The target was a bacterial VapC ribonuclease, a member of a family best known as the toxins of toxin–antitoxin systems. The site spanned several helical segments and their adjoining loops, with a mixture of hydrophobic, polar and charged side chains.

Target sequence: MSEVVLDASALLAVFNGEPGSDRVIEALPEAVISAVNLAEVATKLQERGMPDDRIRANIEALELTVIPLEMGLAIDTGLLRAATRSAGLSLGDRACLALAGSLGATAVTTDRAWQDLDIGIAIELAR

Starting antibody Fv: VH: EVQLVESGGGLVKPGGSLKLSCAASGFTYPGLEESWVRQTPEKRLELVAHIFYIRGKPYYPDTVKGRFTISRDNAKNTLYLQMSSLKSEDTAMYYCTRNDYLKNAMKYWGQGTTLTVSS VL: DIVMTQSHKFMSTSVGDRVSITCKASQDIGNGVAWYQQRPGQSPKLLIYSASRRSTGVPDRFTGSGSGTDFTFTISSVQAEDLAVYYCQQYSNVLPTFGGGTKLEIK

A model of the two together, with the target as the first chain:
């Protein structure tokens, strides 16, 4: 069974009750997320009005496996810019992809722009 | 459109047991966080059980811990409260609630079902 | 447990008046406060969340303020339909607790 790496949009779909949230919920026991993407999730929850202490409690209740952005992953994240420029992926999107590449895992996203990438990293659109 | 409907209330003797149900309809996705909140005859609101859907992890205040069990049947979109060792102080109107996802406050409430614990 | 205290059980007012209901938390809860209205014979209804944000469809006359331990709910111009009990709630953690409620009576 392959590990999955969640981008911020995939985890936010759970909190928003969006299409694809069931797939992400099923994957949570095996899933990992970059600390960069977790920071994005926390930011978006705050922008939408969730109280700060509640954000902490909700994230802790998910019991996520969080991977820090150490030097090797940080460099790989930066080097993905050229191959992903046409899709307009953010730094956080590239951190997700770099982590997936390093683990040989599938990146799970709700962003259709990722489907057209030809970068040697498996990508699944959560629906 | 969206509805939460509680059922299963009634009259029970002290020490007895009862199971409450809350049927959800009209929602496009099962609730992330669901609770049982009771309102005493004195009109105090007290959470008695909370469940986080993703891990099914329950939380209880000390007043009911060990006596009440919250559970969920996802296929039926139904929340349950199993109550045992009932006491007169458990007499209340019992509401089920569902949080609003992004607001994460108790947005949705049922109409309630009454439990009376008396000899 | 975090204790939420509403110091007034009853308040009497007239249509058009401004009324404020207070709520105090036993510890710092940031902005993790909600306010609920319960009209006679009805279930509680969420009015305010995150201390100061109105839930969808809630009229502008309902406002909330405060942070930390001291919170205020205000009705700027009371209407006859505002006859209800108002509850504050902390929801900063996984075991939300409610204030004792403040019953607003219209003269």
């Amino acid at each position: 069974m392959s590990e999955v790496v969640l981008d911020a949009s995939a985890l936010l779909a759970v909190f928003n009750g969006e299409p694809g949230s069931d797939r992400v919920i099923e994957a949570l026991p095996e899933a990992v997320i970059s600390a960069v993407n977790l920071a994005e999730v926390a930011t978006k929850l705050q922008e939408r009005g969730m109280p700060d202490d509640r954000i902490r409690a909700n994230i802790e209740a998910l019991e996520l496996t969080v991977i820090p952005l150490e030097m090797g992953l940080a460099i790989d994240t930066g080097l993905l810019r050229a191959a992903t420029r046409s899709a307009g992926l953010s730094l956080g999107d590239r951190a997700c992809l770099a982590l997936a590449g390093s683990l040989g895992a599938t990146a799970v996203t709700t962003d259709r722009a990722w489907q057209d990438l030809d970068i040697g990293i498996a990508i699944e659109l959560a629906r | 459109e969206v509805q939460l409907v509680e059922s299963g209330g009634g009259l029970v003797k002290p020490g007895g047991s009862l199971k409450l149900s809350c049927a959800a309809s009209g929602f496009t996705y099962p609730g992330l966080e669901e609770s049982w909140v009771r309102q005493t005859p004195e009109k105090r609101l007290e959470l008695v059980a909370h469940i986080f859907y993703i891990r099914g992890k329950p939380y209880y205040p000390d007043t009911v811990k060990g006596r009440f069990t919250i559970s969920r049947d996802n296929a039926k979109n139904t929340l349950y409260l199993q109550m045992s060792s009932l006491k007169s102080e458990d007499t209340a109107m019992y509401y089920c609630t569902r949080n609003d996802y992004l607001k994460n406050a108790m947005k949705y409430w049922g109409q309630g079902t009454t439990l009376t614990v008396s000899s | 447990d975090i204790v939420m205290t509403q110091s007034h059980k009853f308040m009497s007012t007239s249509v058009g008046d401004r009324v404020s209901i207070t709520c105090k938390a036993s510890q710092d809860i940031g902005n993790g406060v909600a306010w609920y209205q319960q009209r006679p014979g009805q279930s509680p209804k969420l009015l305010i969340y995150s201390a100061s944000r109105r839930s969808t469809g809630v009229p502008d006359r309902f406002t909330g303020s405060g942070s930390g331990t001291d919170f205020t709910f205000t009705i700027s111009s009371v209407q006859a339909e505002d006859l209800a009990v108002y509850y504050c709630q902390q929801y900063s953690n996984v075991l939300p607790t409610f204030g004792g409620g403040t019953k607003l009576e219209i003269k």

Binder residues are labeled VH or VL, and residues without a chain label belong to the target. Numbering is sequential along each chain and follows no antibody scheme. Nothing was measured experimentally: the structures and binding effects were all computational predictions. Each variant was made from the baseline, the best design up to that point, and compared with it.

VL tyrosine 91 to arginine replaced a CDR-L3 ring that lay against the target's Pro51 and Arg54. Binding was computed to be far weaker, and the starting design remained the baseline. The variant could not be placed reliably on the target, so its contacts were unknown. Giving up the ring's packing while bringing a positive charge close to Arg54 may have been responsible.

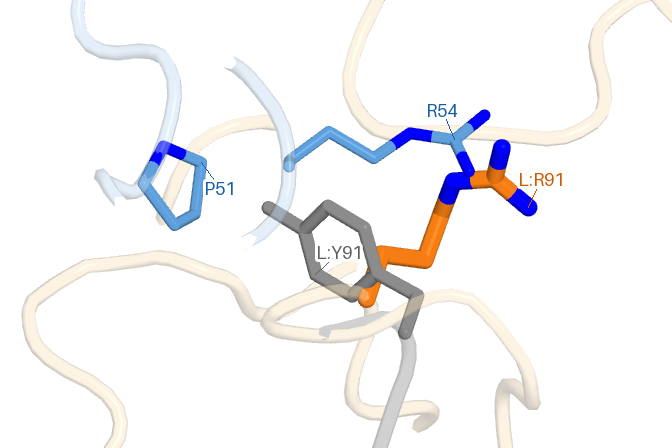
VL tyrosine 91 to arginine beside Pro51 and Arg54, with the old side chain in gray, the new one in orange and target residues in blue. These views use one predicted model apiece and draw its polar contacts as dashes; some don't hold up in repeat predictions, and the text doesn't count them.

VH asparagine 104 to glycine removed a CDR-H3 side chain that rested on Met50 and Arg54 and hydrogen-bonded to Asn58. The modeled complex suggested tighter binding, and this variant became the baseline. Glycine only grazed Met50 and Arg54, but VH Glu33 now hydrogen-bonded to Asn58 and VH Leu102 gained contact with Phe15. Removing the side chain probably gave neighboring residues room to settle against the target.

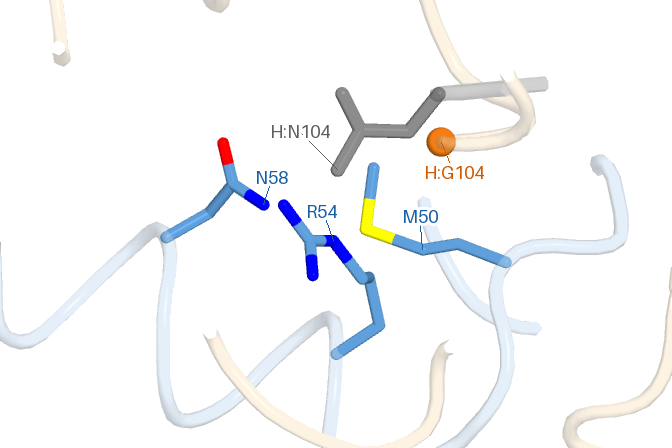
VH asparagine 104 to glycine, with target Met50, Arg54 and Asn58.

VH glutamate 33 to tyrosine changed a CDR-H1 residue that formed a salt bridge with Arg54 as well as the hydrogen bond to Asn58. Judged against the baseline, the variant's predicted hold was looser, so glutamate stayed. Tyrosine kept the hydrogen bond but lost the salt bridge, while VH Phe52 traded contact with Asn58 for Leu62. Added packing elsewhere, on Val14 and Pro51, apparently could not make up for the missing charge pair.

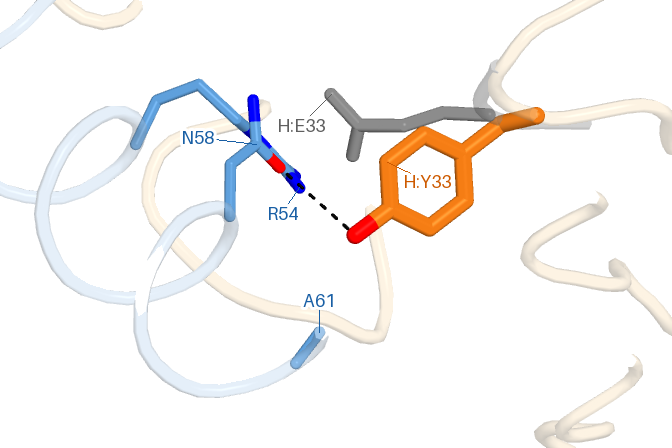
VH glutamate 33 to tyrosine, with target Arg54, Asn58 and Ala61.

VL proline 96 to valine altered a CDR-L3 position in only glancing contact with Arg54. Tighter binding was computed for this replacement, and it was carried forward. Valine's contact with Arg54 was just as marginal, so the contacts did not explain the gain. Releasing proline's constraint on the loop backbone was one possible cause.

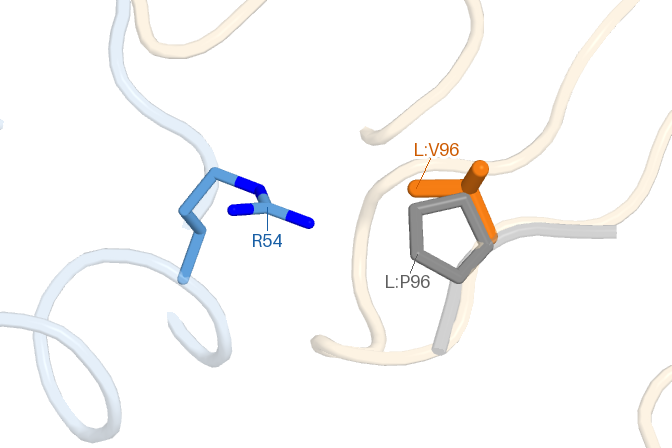
VL proline 96 to valine, near target Arg54.

VH glutamate 33 to valine put a short, branched hydrophobic side chain in place of the partner of Arg54 and Asn58. Modeling suggested that this loosened binding greatly relative to the baseline, and it was not kept. No dependable arrangement of the complex emerged. Valine's side chain can form neither a salt bridge nor a hydrogen bond, which probably left both target residues without their polar partner.

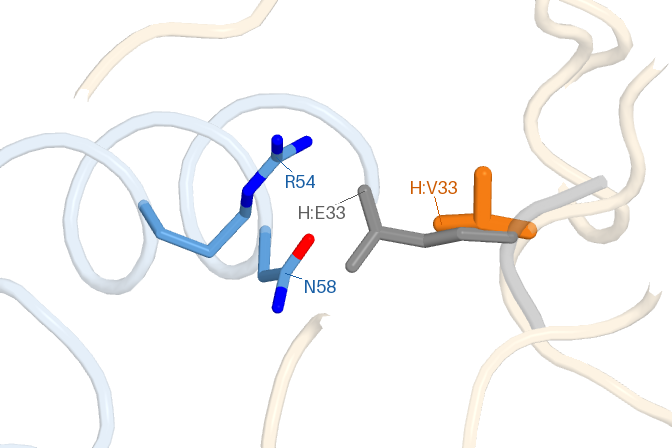
VH glutamate 33 to valine, with target Arg54 and Asn58.

VH glutamate 33 to leucine exchanged the same carboxylate, bonded to Arg54 and Asn58, for a hydrophobic side chain nearer to glutamate in size. Against the baseline, this variant's hold was predicted to be far looser, and glutamate was retained. The model was too uncertain to show new contacts. Similar bulk seemed to be no substitute for charge and hydrogen bonding.

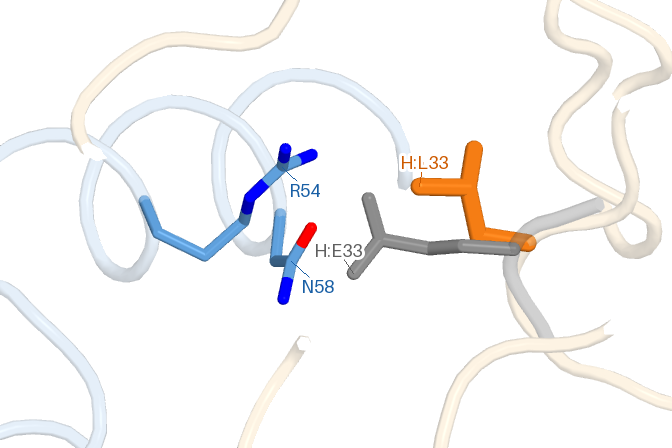
VH glutamate 33 to leucine, with target Arg54 and Asn58.

VH glutamate 33 to aspartate preserved the negative charge facing Arg54 and Asn58 but shortened the side chain by one methylene group. Computed binding was weaker, and the baseline stood. Aspartate still hydrogen-bonded to Asn58 but made no salt bridge with Arg54, and VH Phe52 lost contact with Ala57. The charge probably needed glutamate's length to reach the arginine.

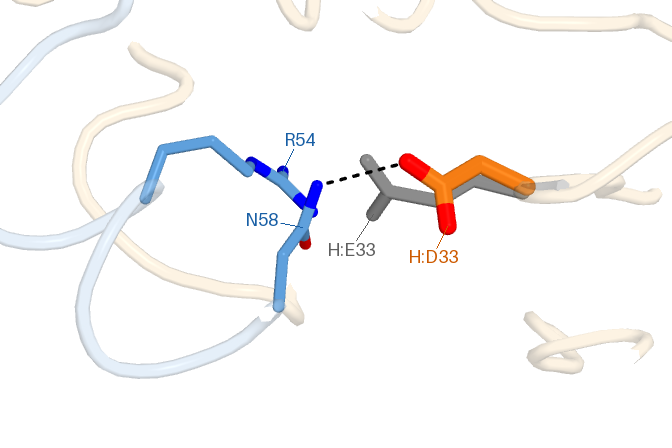
VH glutamate 33 to aspartate, with target Arg54 and Asn58.

VL arginine 53 to lysine changed a CDR-L2 residue that hydrogen-bonded to the backbone of Glu47 and lay against Gly49. The modeled complex suggested essentially unchanged binding, and arginine stayed. Lysine merely brushed Glu47, Arg48 and Gly49. Because the hydrogen bond disappeared at no clear cost, it probably contributed little, as can happen when water is able to take a partner's place.

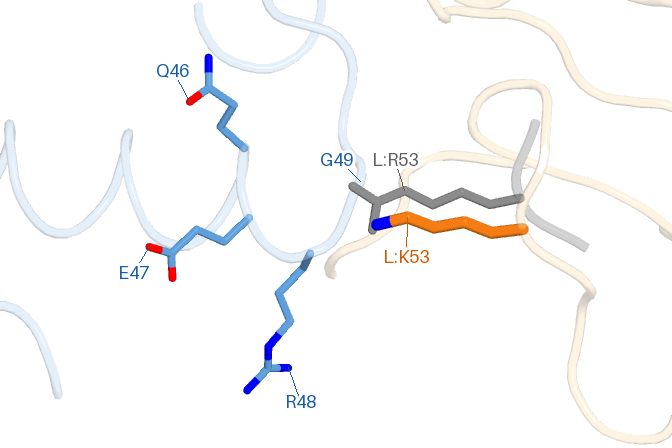
VL arginine 53 to lysine, with target Gln46, Glu47, Arg48 and Gly49.

VH lysine 103 to isoleucine removed a positive charge from CDR-H3, where the lysine skimmed the stretch from Arg48 to Pro51. Judged against the baseline, the predicted hold was neither clearly firmer nor looser, and the replacement was not adopted. Isoleucine touched the same stretch just as lightly, while VH Arg55 lost its hydrogen bond to the Glu63 backbone. Neither side chain seemed engaged enough for its chemistry to matter much.

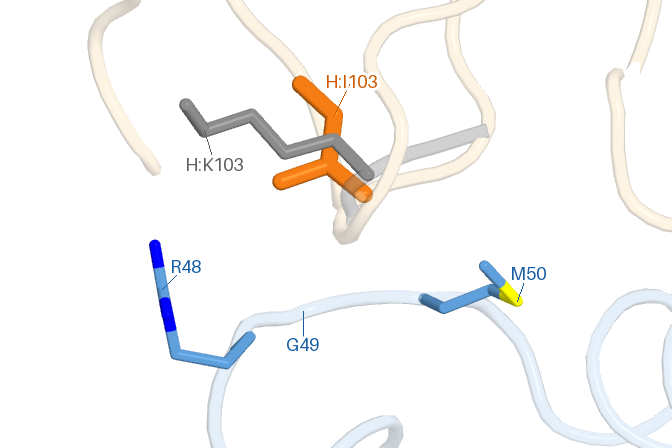
VH lysine 103 to isoleucine, with target Arg48, Gly49 and Met50.

VH tyrosine 101 to arginine replaced a CDR-H3 ring resting on Phe15, Asn16 and Gly17. The computation gave tighter binding, making this the new baseline. Arginine hydrogen-bonded to the backbone of Val14 and Phe15. Elsewhere, VL Tyr49 gained contact with Gly49 and VL Arg53 lost its bond to Glu47. Val14 and Phe15 lay near the end of a helix, where backbone carbonyls often lack partners, and these probably suited a positively charged hydrogen-bond donor better than an aromatic ring.

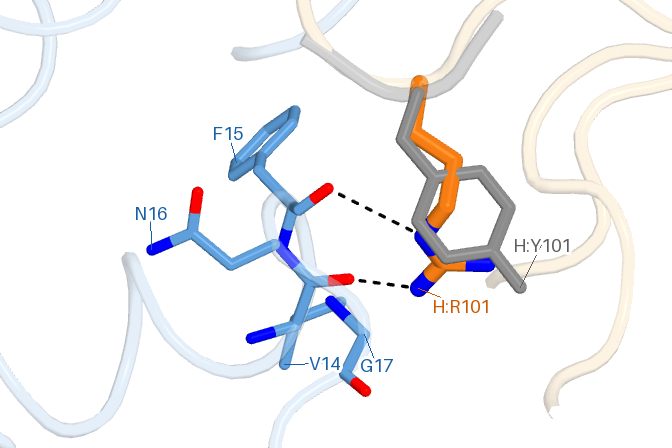
VH tyrosine 101 to arginine, with target Val14, Phe15, Asn16 and Gly17.

VH tyrosine 29 to glutamate altered a CDR-H1 residue that lay along Gly17 and Glu18 and hydrogen-bonded to the Gly17 backbone. The model suggested no appreciable change in binding, so tyrosine remained. Glutamate kept only the packing against Gly17. The ring and its hydrogen bond therefore appeared dispensable, and even a negative charge near Glu18 seemed to be tolerated.

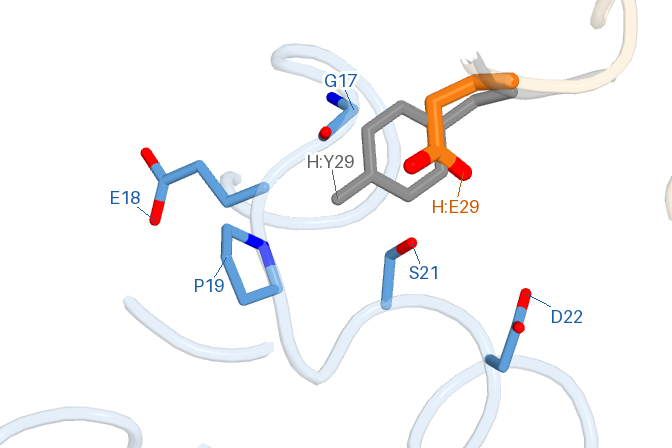
VH tyrosine 29 to glutamate, with target Gly17, Glu18, Pro19, Ser21 and Asp22.

VH lysine 103 to isoleucine was tried again on the baseline that now carried VH Arg101, with the lysine still at the fringe of Arg48 through Pro51. The variant's expected hold was about as firm as the baseline's, and lysine stayed. Isoleucine again made little contact. VH Arg101 gained packing against Gly17, while VH Tyr29 lost its hydrogen bond there. The position seemed indifferent to this exchange in both backgrounds.

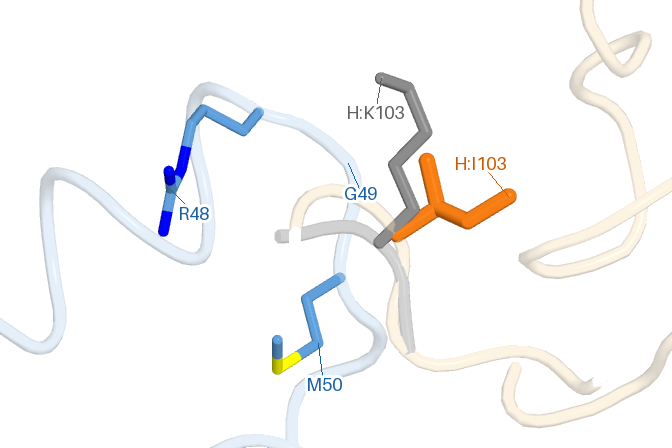
VH lysine 103 to isoleucine, beside target Arg48, Gly49 and Met50.

VH leucine 102 to glutamine introduced an amide where a hydrophobic CDR-H3 side chain had sat against Phe15, Asn16 and Arg48. Binding was computed to be tighter, and the replacement joined the baseline. Glutamine no longer packed against Phe15, but it kept the other contacts and added a hydrogen bond to Arg48. An amide probably suited these polar neighbors better. Surrounding shifts may also have mattered: among them, VL Arg53 regained its bond to the Glu47 backbone, while VH Tyr29 and VL Ser50 lost theirs to Gly17 and Gly49, respectively.

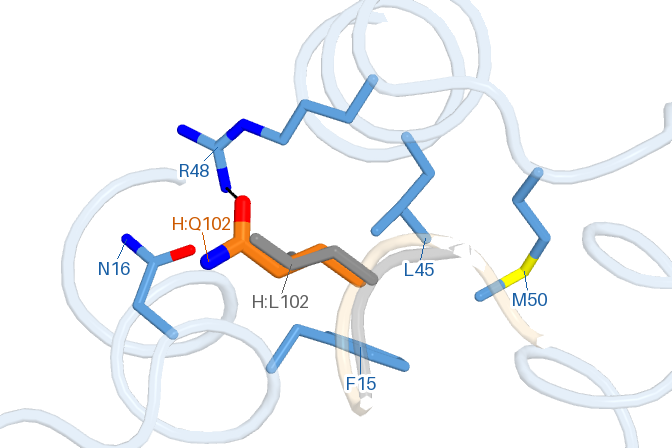
VH leucine 102 to glutamine, with target Phe15, Asn16, Leu45, Arg48 and Met50.

VH glycine 104 to histidine added a ring at a position whose backbone by then hydrogen-bonded to Arg54. The modeled complex pointed to much looser binding, and glycine was retained. Histidine leaned on Met50, but the bond to Arg54 was gone. VH Arg101 also lost its bond to Phe15, and VH Gln102 lost both its bond and its packing with Arg48. Bulk here probably displaced CDR-H3, consistent with the earlier preference for glycine over asparagine.

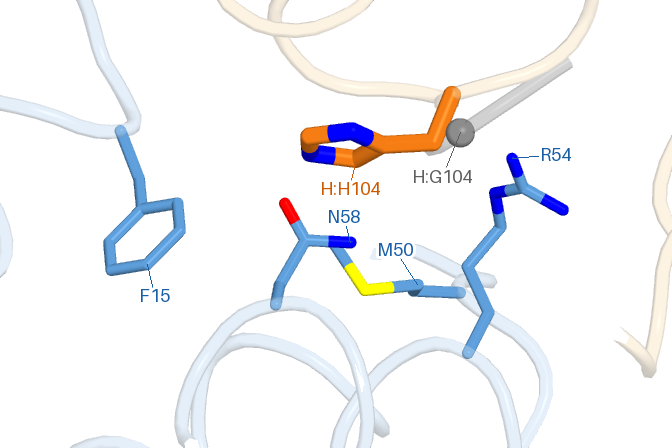
VH glycine 104 to histidine, with target Phe15, Met50, Arg54 and Asn58.

VL valine 94 to aspartate placed a negative charge at a CDR-L3 position that scarcely reached Arg54 and Ala57. Judged against the baseline, the predicted hold was far looser, and valine stayed. Aspartate did form a salt bridge with Arg54, and some contacts appeared elsewhere, but VH Phe52 left Ala57 and Asn58 for Leu62, and VH Arg101 lost its bond to Phe15. With Arg54 already paired to VH Glu33, another carboxylate may have offered too little to repay the cost of shedding water and shifting the interface.

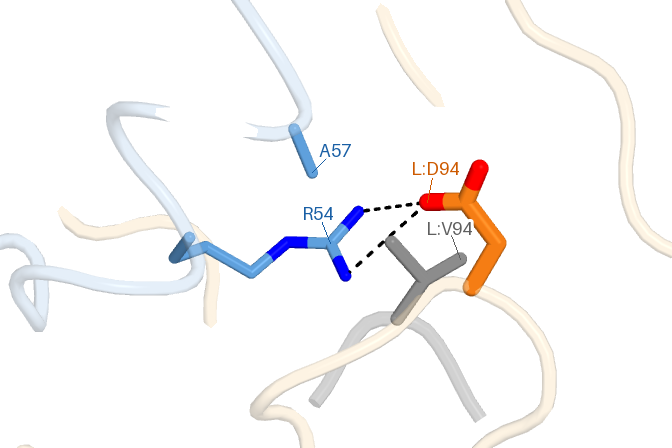
VL valine 94 to aspartate, with target Arg54 and Ala57.

VH glutamate 33 to aspartate was repeated on the updated baseline, where glutamate still bridged to Arg54 and hydrogen-bonded to Asn58. Far weaker binding was computed, and the variant was dropped. This time aspartate made neither bond and only grazed Asn58. VH Phe52 lost contact with Ala57, and VH Arg55 lost its packing and salt bridge with Glu63, although VL gained contacts at Gly49. Insufficient reach was again the likely cause.

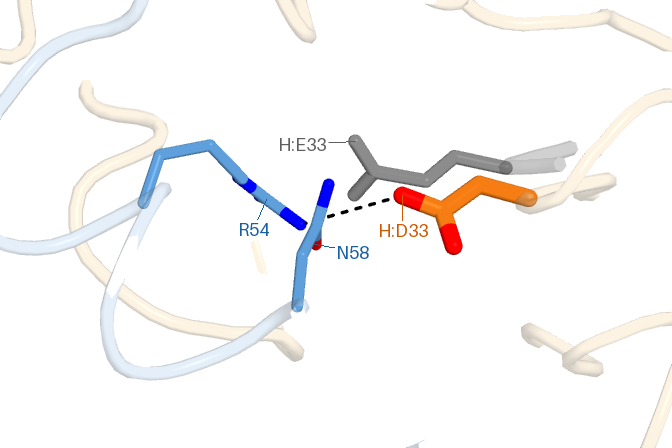
VH glutamate 33 to aspartate, beside target Arg54 and Asn58.

VL tyrosine 91 to isoleucine changed a residue that lay against Pro51, hydrogen-bonded to the Gly49 backbone and used its own backbone to bond with Arg54. The modeled complex suggested far looser binding, so tyrosine was kept. Isoleucine preserved the Pro51 and Arg54 contacts but lost the bond to Gly49, which VL Ser50 picked up. VL Ser92 exchanged its backbone bond with Arg54 for a hydrogen bond to Asp53. Together with the arginine variant, this implied that the position favored tyrosine's flat ring and terminal hydroxyl.

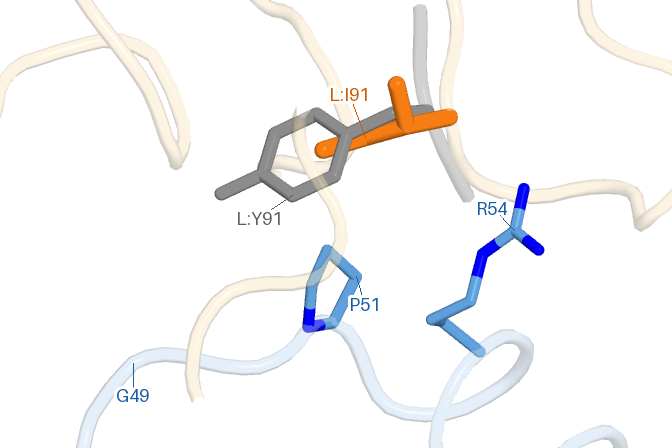
VL tyrosine 91 to isoleucine, with target Gly49, Pro51 and Arg54.

The best design overall combined VH asparagine 104 to glycine, VL proline 96 to valine, VH tyrosine 101 to arginine and VH leucine 102 to glutamine. It was predicted to bind far better than the starting Fv.

Final sequences: VH: EVQLVESGGGLVKPGGSLKLSCAASGFTYPGLEESWVRQTPEKRLELVAHIFYIRGKPYYPDTVKGRFTISRDNAKNTLYLQMSSLKSEDTAMYYCTRNDRQKGAMKYWGQGTTLTVSS VL: DIVMTQSHKFMSTSVGDRVSITCKASQDIGNGVAWYQQRPGQSPKLLIYSASRRSTGVPDRFTGSGSGTDFTFTISSVQAEDLAVYYCQQYSNVLVTFGGGTKLEIK

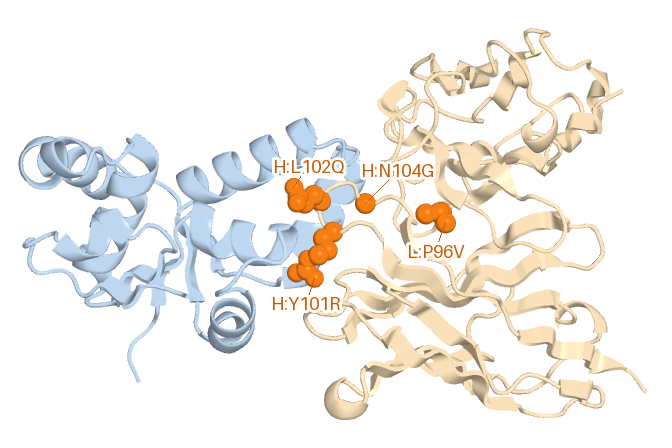
The whole final complex, with the target in pale blue, the binder in pale orange and the side chains that differ from the start as orange spheres.

The predictions favored an interface organized around the target's Arg54. VH position 33 needed glutamate's charge and length to engage both Arg54 and Asn58, while the backbones of VH Gly104 and VL Tyr91, Ser92 and Asn93 added hydrogen bonds to Arg54. Tyrosine was preferred at VL 91, against Gly49 and Pro51. In CDR-H3, the models favored arginine at VH 101 for the backbone of Val14 and Phe15, glutamine at VH 102 for Arg48, and no side chain at VH 104. Valine was preferred to proline at VL 96, for reasons the contacts did not reveal.

Hydrophobic packing came from VH Leu32 on Val14 and Phe15, and from VH Phe52, Tyr53 and Ile54 on a surface that included Ile25, Leu28, Ala57, Ala61 and Leu62, with VH Arg55 pairing with Glu63 alongside. Those positions were not varied, so their preferences remained untested. VH 29, VH 103 and VL 53 tolerated the replacements tried. The predictions argued against a shorter or uncharged residue at VH 33, bulk at VH 104, arginine or isoleucine at VL 91, and aspartate at VL 94, even though it made a new salt bridge.